# A helical minibinder against a calponin-homology domain

The binder covered a largely helical face of a calponin-homology (CH) domain from a Euteleostomi protein. That face had an acidic patch at one end, aromatic side chains through the middle, and the domain's two termini at the other end. The binder, 69 residues long, laid two helices across it.

Target sequence: MLLDWCRAKTRGYEHVDIQNFSSSWSDGMAFCALVHHFFPEAFDYSQLSPQDRRRNFEVAFSAAETHAECPQLLDVEDMVRMKEPDWKCVYTYIQEFYRCLVQKGLVKTKKS

Starting binder: NNEEEIIKIMNKILSILAKLITAVKKMMREAKDDDDDDDDDDGRILKEIYEIAADLYFELAERLFKLLQ

Co-folded model of the target and the binder:
Amino acid sequence: MLLDWCRAKTRGYEHVDIQNFSSSWSDGMAFCALVHHFFPEAFDYSQLSPQDRRRNFEVAFSAAETHAECPQLLDVEDMVRMKEPDWKCVYTYIQEFYRCLVQKGLVKTKKS
Amino acid sequence: NNEEEIIKIMNKILSILAKLITAVKKMMREAKDDDDDDDDDDGRILKEIYEIAADLYFELAERLFKLLQ
């Protein structure tokens, strides 16, 4: 469910092919793409590079906190340090991002 | 309306669980990195809390996701 949603919202984004809640998020580009889909004026996606992992996490988490009021539950240093992020933590963060978007009316549901 | 109140409560519980899950994971990482206290009871307890909280979060989140569809 949530994984399919992430794939749909990041369709067409360069460097992103979301297959899981772990390795697909390790370079930070997936976070950036997902946030940019909902807030395209928050930053310039085309200026990002998969190699600049720290910046990617910082940009994505900061933009999500500023524009979606989604608290930064994931620590940038932990993300940079890990070869693969913990899938439970990534899922939790992305689900929280989804819930924040629903609460702001940016994702349409039958009962929102 | 009872459904709206249930959704509101589910959202609040999920927010709390999300903070718990990520805080416990950070505590587990810091305990592993910093400390020689081989008292694995604390590490074992943290891991159990993490697993239980995550399992509950995932189930509740899936139910909310389906309910909102």

Nothing here was measured in a lab: the structures were predicted, and every effect was judged by computation. Each trial altered the working design, meaning the best binder up to that point.

## The middle of the face and the target's termini

Trial 1 made N11E+F65W. The binder's Asn11 had hydrogen-bonded to target Arg99, and its Phe65 had rested on target Met1 and Tyr98. Scoring the pair suggested poorer binding, and it was dropped. Trp65 additionally reached target Leu2 and Trp5, but Glu11 merely lay against Arg99, with neither hydrogen bonds nor a salt bridge. The lost bonds may have outweighed the extra packing, though the two changes could not be separated.

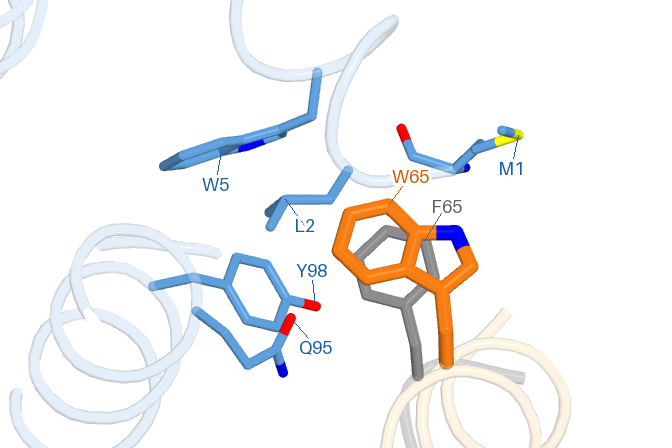
F65W beside target Met1, Leu2, Trp5, Gln95 and Tyr98, with the old side chain gray, the new one orange and target residues blue. Dashes in these pictures mark polar contacts in a single prediction; the text follows the consensus of the predictions, so the two can differ.

Trial 2, N11M+R29H+F65H, replaced the same two residues along with binder Arg29, which had formed a salt bridge with target Asp78. For predicted binding, the combination was harmful. Met11 spread over target Arg99, Val102 and Gln103, His65 gained a hydrogen bond to target Gln95, and His29 found no stable partner. Again the hydrogen bonds to Arg99 were gone, one plausible cost among several.

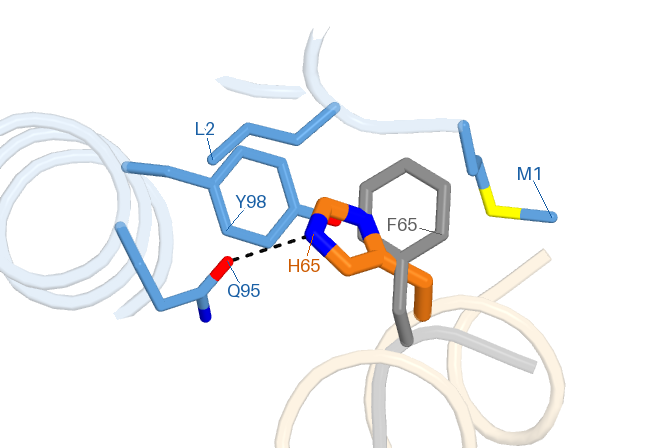
F65H with target Met1, Leu2, Gln95 and Tyr98.

Trial 3 was I21K, at a helix 1 residue that had only grazed target Thr92. With this change, the binder was expected to bind far less avidly. No reliable pose emerged, so there were no new contacts to read. Ile21 may have supported the packing between the binder's helices or sat in a sheltered spot, and a charged lysine would suit neither role.

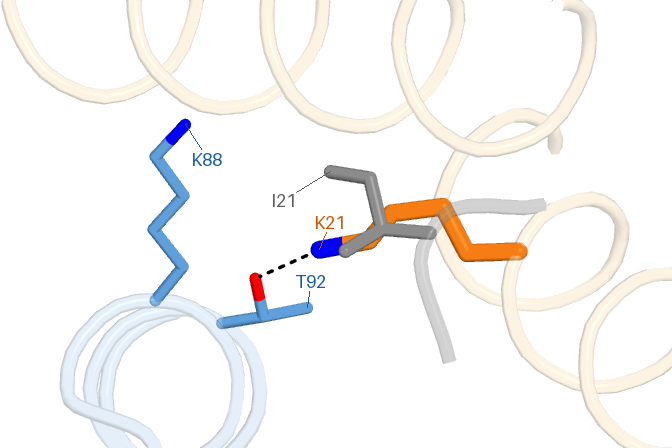
I21K near target Lys88 and Thr92.

Trial 4 combined F58L+E62Q+L68M on helix 2. Phe58 had lain against target Trp87, Lys88 and Tyr91, and Glu62 against Met1. Leu68 had touched target Thr109 and Lys111 and made a backbone hydrogen bond with Lys110. In the model, this variant engaged the target much less strongly than the working design did. Leu58 lost Lys88 and Gln62 left Met1, while Met68 kept its partners and added a backbone bond. Thinner packing along helix 2 may have been responsible.

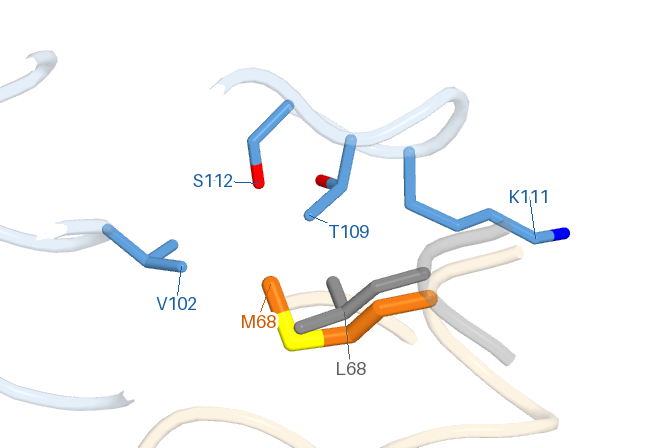
L68M among target Val102, Thr109, Lys111 and Ser112.

Trial 5 tested K19R, where the binder's lysine had just brushed target Leu73. The calculation pointed to poorer binding. Arg19 carried the same charge and made the same marginal contact, so the contacts did not explain the loss.

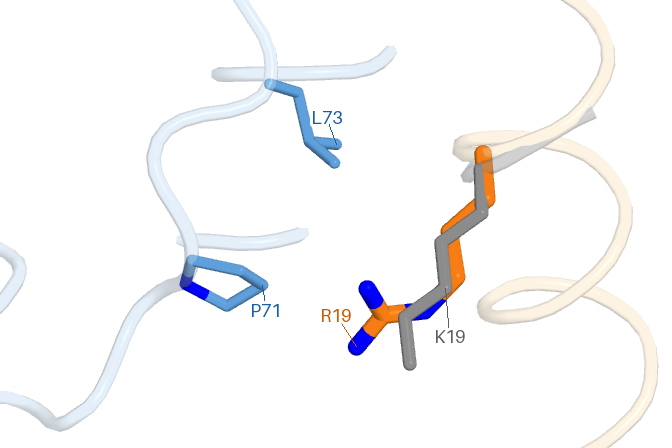
K19R near target Pro71 and Leu73.

Trial 6 took F58L alone, removing the ring that had met target Trp87, Lys88 and Tyr91. The change was predicted to harm binding, though less than the three changes of trial 4. Leu58 held the two aromatics but not Lys88, which instead paired with binder Asp55. Leucine perhaps fitted this spot less well, although the lost contact alone need not have been the cause.

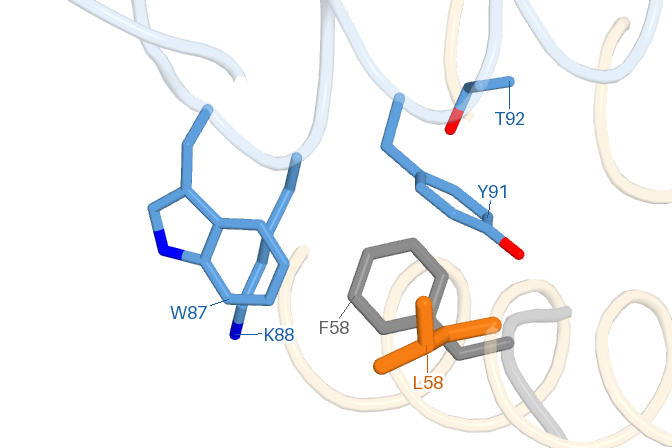
F58L against target Trp87, Lys88, Tyr91 and Thr92.

## The acidic patch and Met82

Trial 7 made K26R at a binder lysine on the fringe of target Asp75 and Asp78. With it, the binder was expected to bind about as before. Arg26 settled on no target residue, which suggested that the position contributed little in this design. Lys26 stayed.

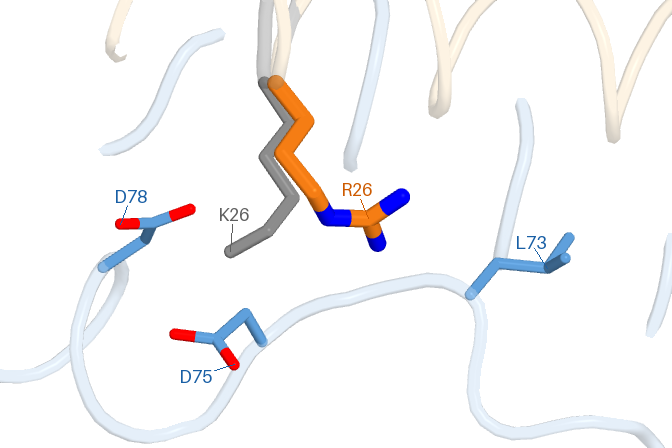
K26R near target Leu73, Asp75 and Asp78.

Trial 8 was T22A+K25Q+R29F, all on helix 1. Thr22 had touched target Leu73, while Lys25 had lain on Cys89 and formed a salt bridge with Asp86. Arg29 had paired with target Asp78 but also sat near the like charge of Arg81. The variant engaged the modelled target about as strongly as the working design and was not kept. Ala22 still touched Leu73, Gln25 kept only Cys89, and Phe29 covered Asp78, Arg81 and Met82. Either the two salt bridges were worth little, as is common at exposed sites, or the new ring made up for them.

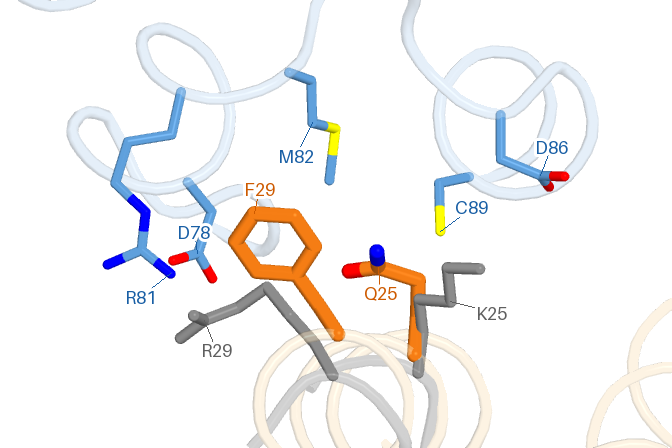
R29F and K25Q with target Asp78, Arg81, Met82, Asp86 and Cys89.

Trial 9, K25Y, changed only the lysine that had contacted target Asp86 and Cys89. Scoring it suggested better binding, and it entered the working design. Tyr25 kept both neighbours and reached target Met82, while binder Tyr50 gained a hydrogen bond to the backbone of Cys89. Binder Arg29 also shifted onto Met82, giving up its salt bridge. A broad ring over methionine and cysteine was apparently worth more than the charge pairs it displaced.

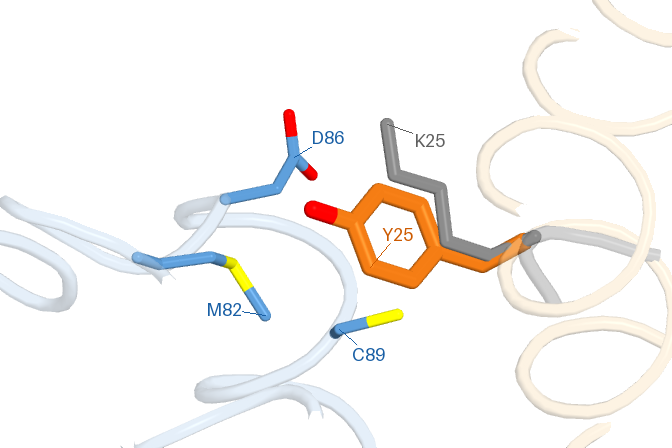
K25Y over target Met82, Asp86 and Cys89.

## The two flanks of the interface

Trial 10 made N11K+A18G+Q69L. Asn11 had hydrogen-bonded to target Arg99, Ala18 had sat against Glu96, and the binder's terminal Gln69 had lightly touched Lys110. For predicted binding, the set was very harmful, and no trustworthy pose was found. Lysine would bring a like charge toward Arg99, and glycine tends to loosen a helix, but neither explanation was tested separately.

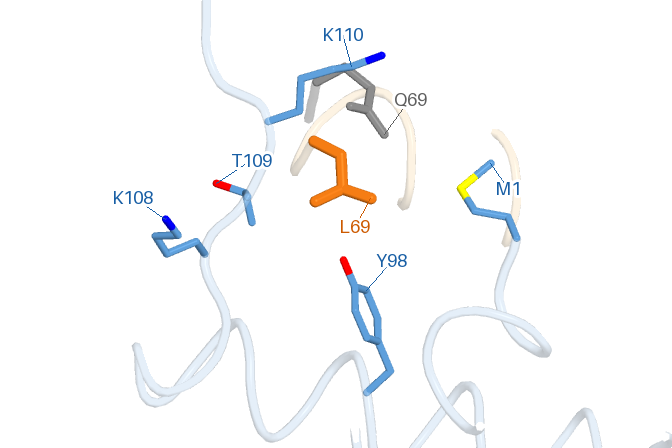
Q69L near target Met1, Tyr98, Lys108, Thr109 and Lys110.

Trial 11 joined R29F+F58I+F65W. In the working design, Arg29 lay on target Met82 close to Arg81, Phe58 on Trp87, Lys88 and Tyr91, and Phe65 on Tyr98 alone. With these changes, the binder was predicted to bind more avidly, and all three were carried forward. Phe29 covered target Asp78, Arg81 and Met82 without charge repulsion, and Trp65 spanned Met1, Trp5 and Tyr98. Binder Tyr25 also gained a hydrogen bond to the backbone of Asp86.

Ile58 behaved much like the earlier leucine, keeping both aromatics while target Lys88 paired with binder Asp55. Isoleucine may have fitted better, or gains at the other two positions may have covered its cost. Since Phe29 and Trp65 had each appeared in a set that brought no gain, their company evidently mattered.

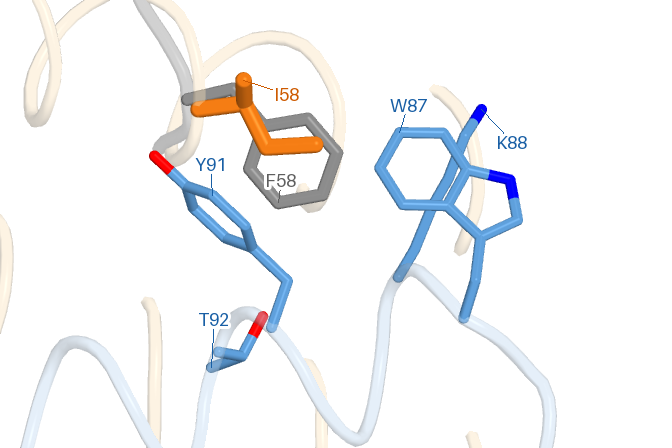
F58I against target Trp87, Lys88, Tyr91 and Thr92.

Trial 12, E3D, shortened a binder glutamate that had lain along target Lys111 and formed a salt bridge with it. The variant's computed binding was about as strong as the working design's, and Glu3 remained. Asp3 lost the packing but kept the salt bridge, so side-chain length seemed unimportant here.

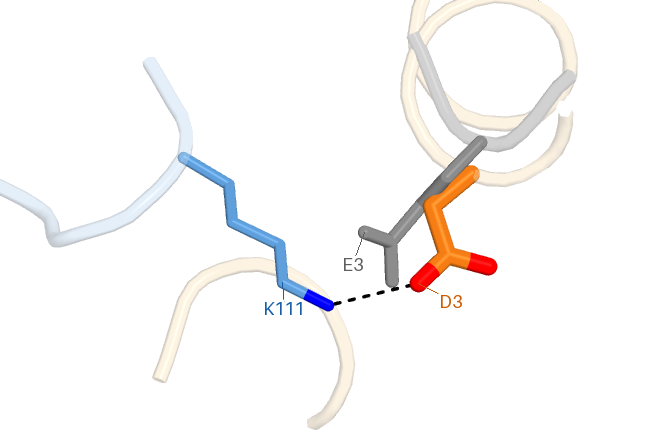
E3D beside target Lys111.

## Along helix 2 to the binder's tail

Trial 13 paired E3S+Y50W. Glu3 had formed its salt bridge with target Lys111. Tyr50 had lain on target Asp86 and Cys89, hydrogen-bonding to the former and to the backbone of the latter. The prediction was for far poorer binding. Ser3 scarcely reached Lys111, and Trp50 touched Asp86, Lys88 and Cys89 but made neither hydrogen bond. Binder Tyr25 lost its bond to Asp86 too. Removing the Tyr50 hydroxyl probably undid this small network, though the lost salt bridge may have contributed.

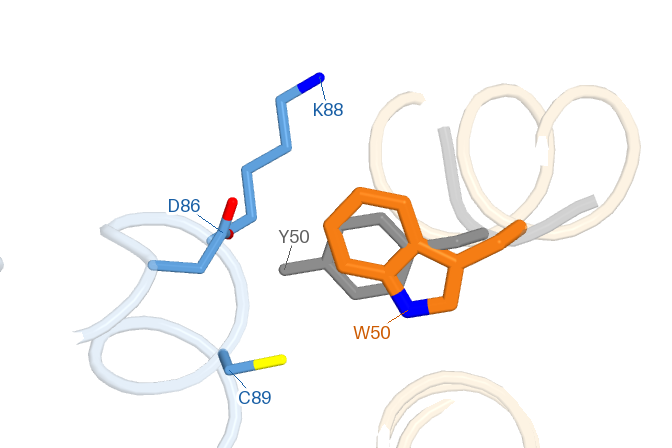
Y50W with target Asp86, Lys88 and Cys89.

Trial 14 made D55Y+E62K+Q69D. Asp55 had paired with target Lys88, while Glu62 and Gln69 had only skimmed Tyr91 and Lys110, respectively. For predicted binding, the set was essentially inconsequential, and it was not adopted. Tyr55 made no lasting contact, and the other two remained marginal. The Asp55 salt bridge therefore looked dispensable, as did the negative charge at binder position 62.

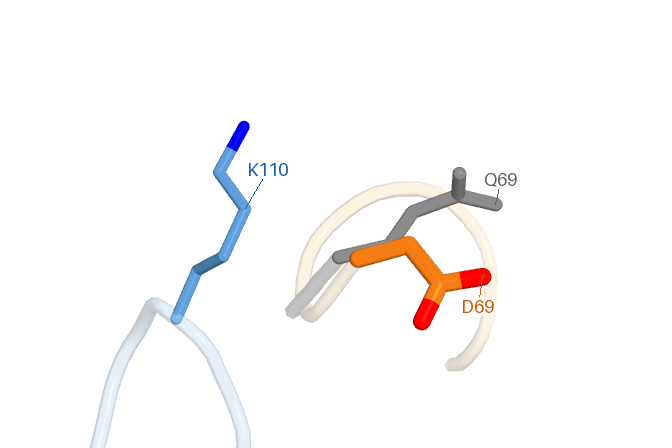
Q69D beside target Lys110.

Trial 15 was K26R+Y50D. By then Lys26 formed salt bridges with target Asp75 and Asp78, and Tyr50 still held Asp86 and Cys89. With this pair, the binder was expected to bind much less avidly. Arg26 hardly reached the aspartates, and Asp50 put a negative charge beside Asp86 while losing the tyrosine's packing and hydrogen bonds. Position 50 was the likelier cause, but K26R had been neutral only in a design where Lys26 lacked those salt bridges.

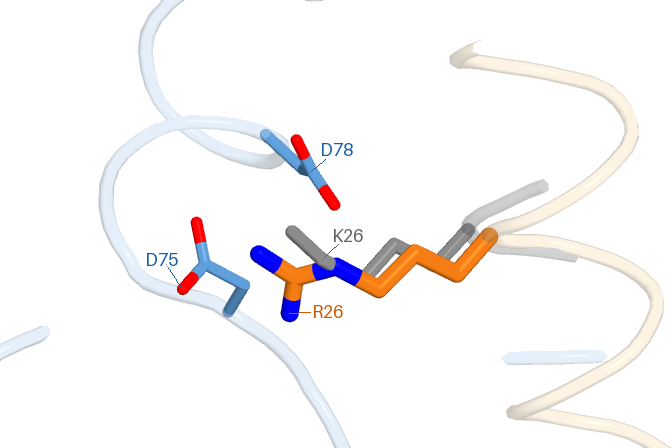
K26R near target Asp75 and Asp78.

Trial 16 made L67I+Q69N at the binder's C-terminal end, where Leu67 had faintly contacted target Lys111 and Gln69 had done likewise with Lys110. In the prediction, this variant engaged the target more strongly, and it became the working design. Ile67 stayed peripheral, whereas Asn69 hydrogen-bonded to target Tyr98 and binder Ala61 picked up Tyr91. The shorter amide may have anchored the tail, although it was never tried without Ile67.

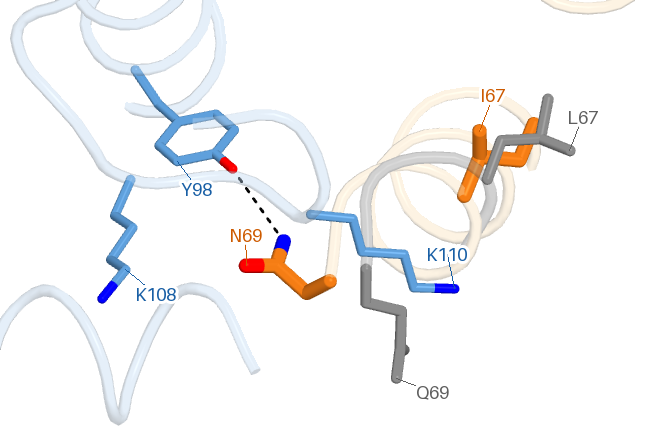
Q69N and L67I with target Tyr98, Lys108 and Lys110.

Trial 17 combined S15T+Y25K+W65F. Ser15 had sat at the edge of target Glu96 and Arg99. Tyr25 had covered Met82, Asp86 and Cys89, and Trp65 had covered Met1, Leu2, Trp5 and Tyr98. Scoring the set suggested far poorer binding. Thr15 gained a hydrogen bond to Arg99, and Phe65 kept all the tryptophan's partners. Lys25 regained its salt bridge but left Met82, and binder Tyr50 lost its bond to Cys89. This mirrored trial 9 and pointed to position 25 as the main suspect.

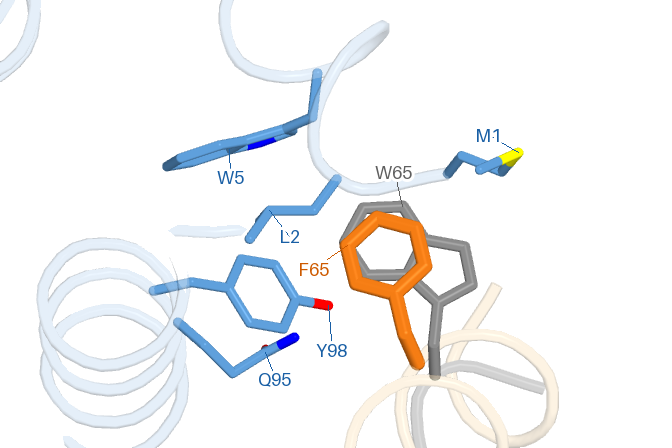
W65F with target Met1, Leu2, Trp5, Gln95 and Tyr98.

## What this target wants from a binder

The best design came from trial 16 and carried K25Y+R29F+F58I+F65W+L67I+Q69N. It had a confidently modelled interface and was predicted to bind far better than the starting binder.

Final binder: NNEEEIIKIMNKILSILAKLITAVYKMMFEAKDDDDDDDDDDGRILKEIYEIAADLYIELAERLWKILN

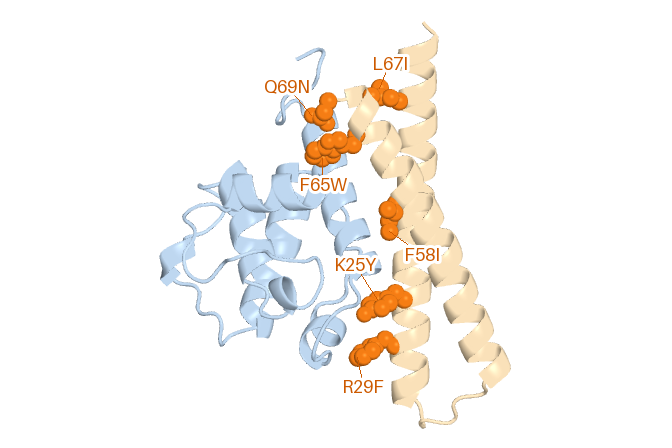
The whole final complex, with the target pale blue, the binder pale orange and side chains that differ from the start as orange spheres.

The predictions favored aromatic rings around target Met82, Asp86 and Cys89, despite the charges there. Tyrosine at binder position 25 had the clearest support. Tyr50 beside it appeared to need both ring and hydroxyl, and Phe29 extended the cover to target Arg81.

Through the middle, the favored design kept hydrophobic Ile21 against target Thr92 and Ile58 against Trp87 and Tyr91. Binder Tyr57, never varied, hydrogen-bonded to Glu96 and the backbone of Thr92. Toward the target's termini, the predictions favored a large aromatic at binder position 65 and asparagines at 11 and 69, bonding to Arg99 and Tyr98, though these were only tested in combinations.

The single changes to avoid were lysine at binder position 21, leucine at 58 and, for no evident reason, arginine at 19. Every set that replaced Asn11 or Tyr50 also fared worse. Several exposed salt bridges could be given up at little predicted cost, so the models favored close packing supported by hydrogen bonds over simple charge matching.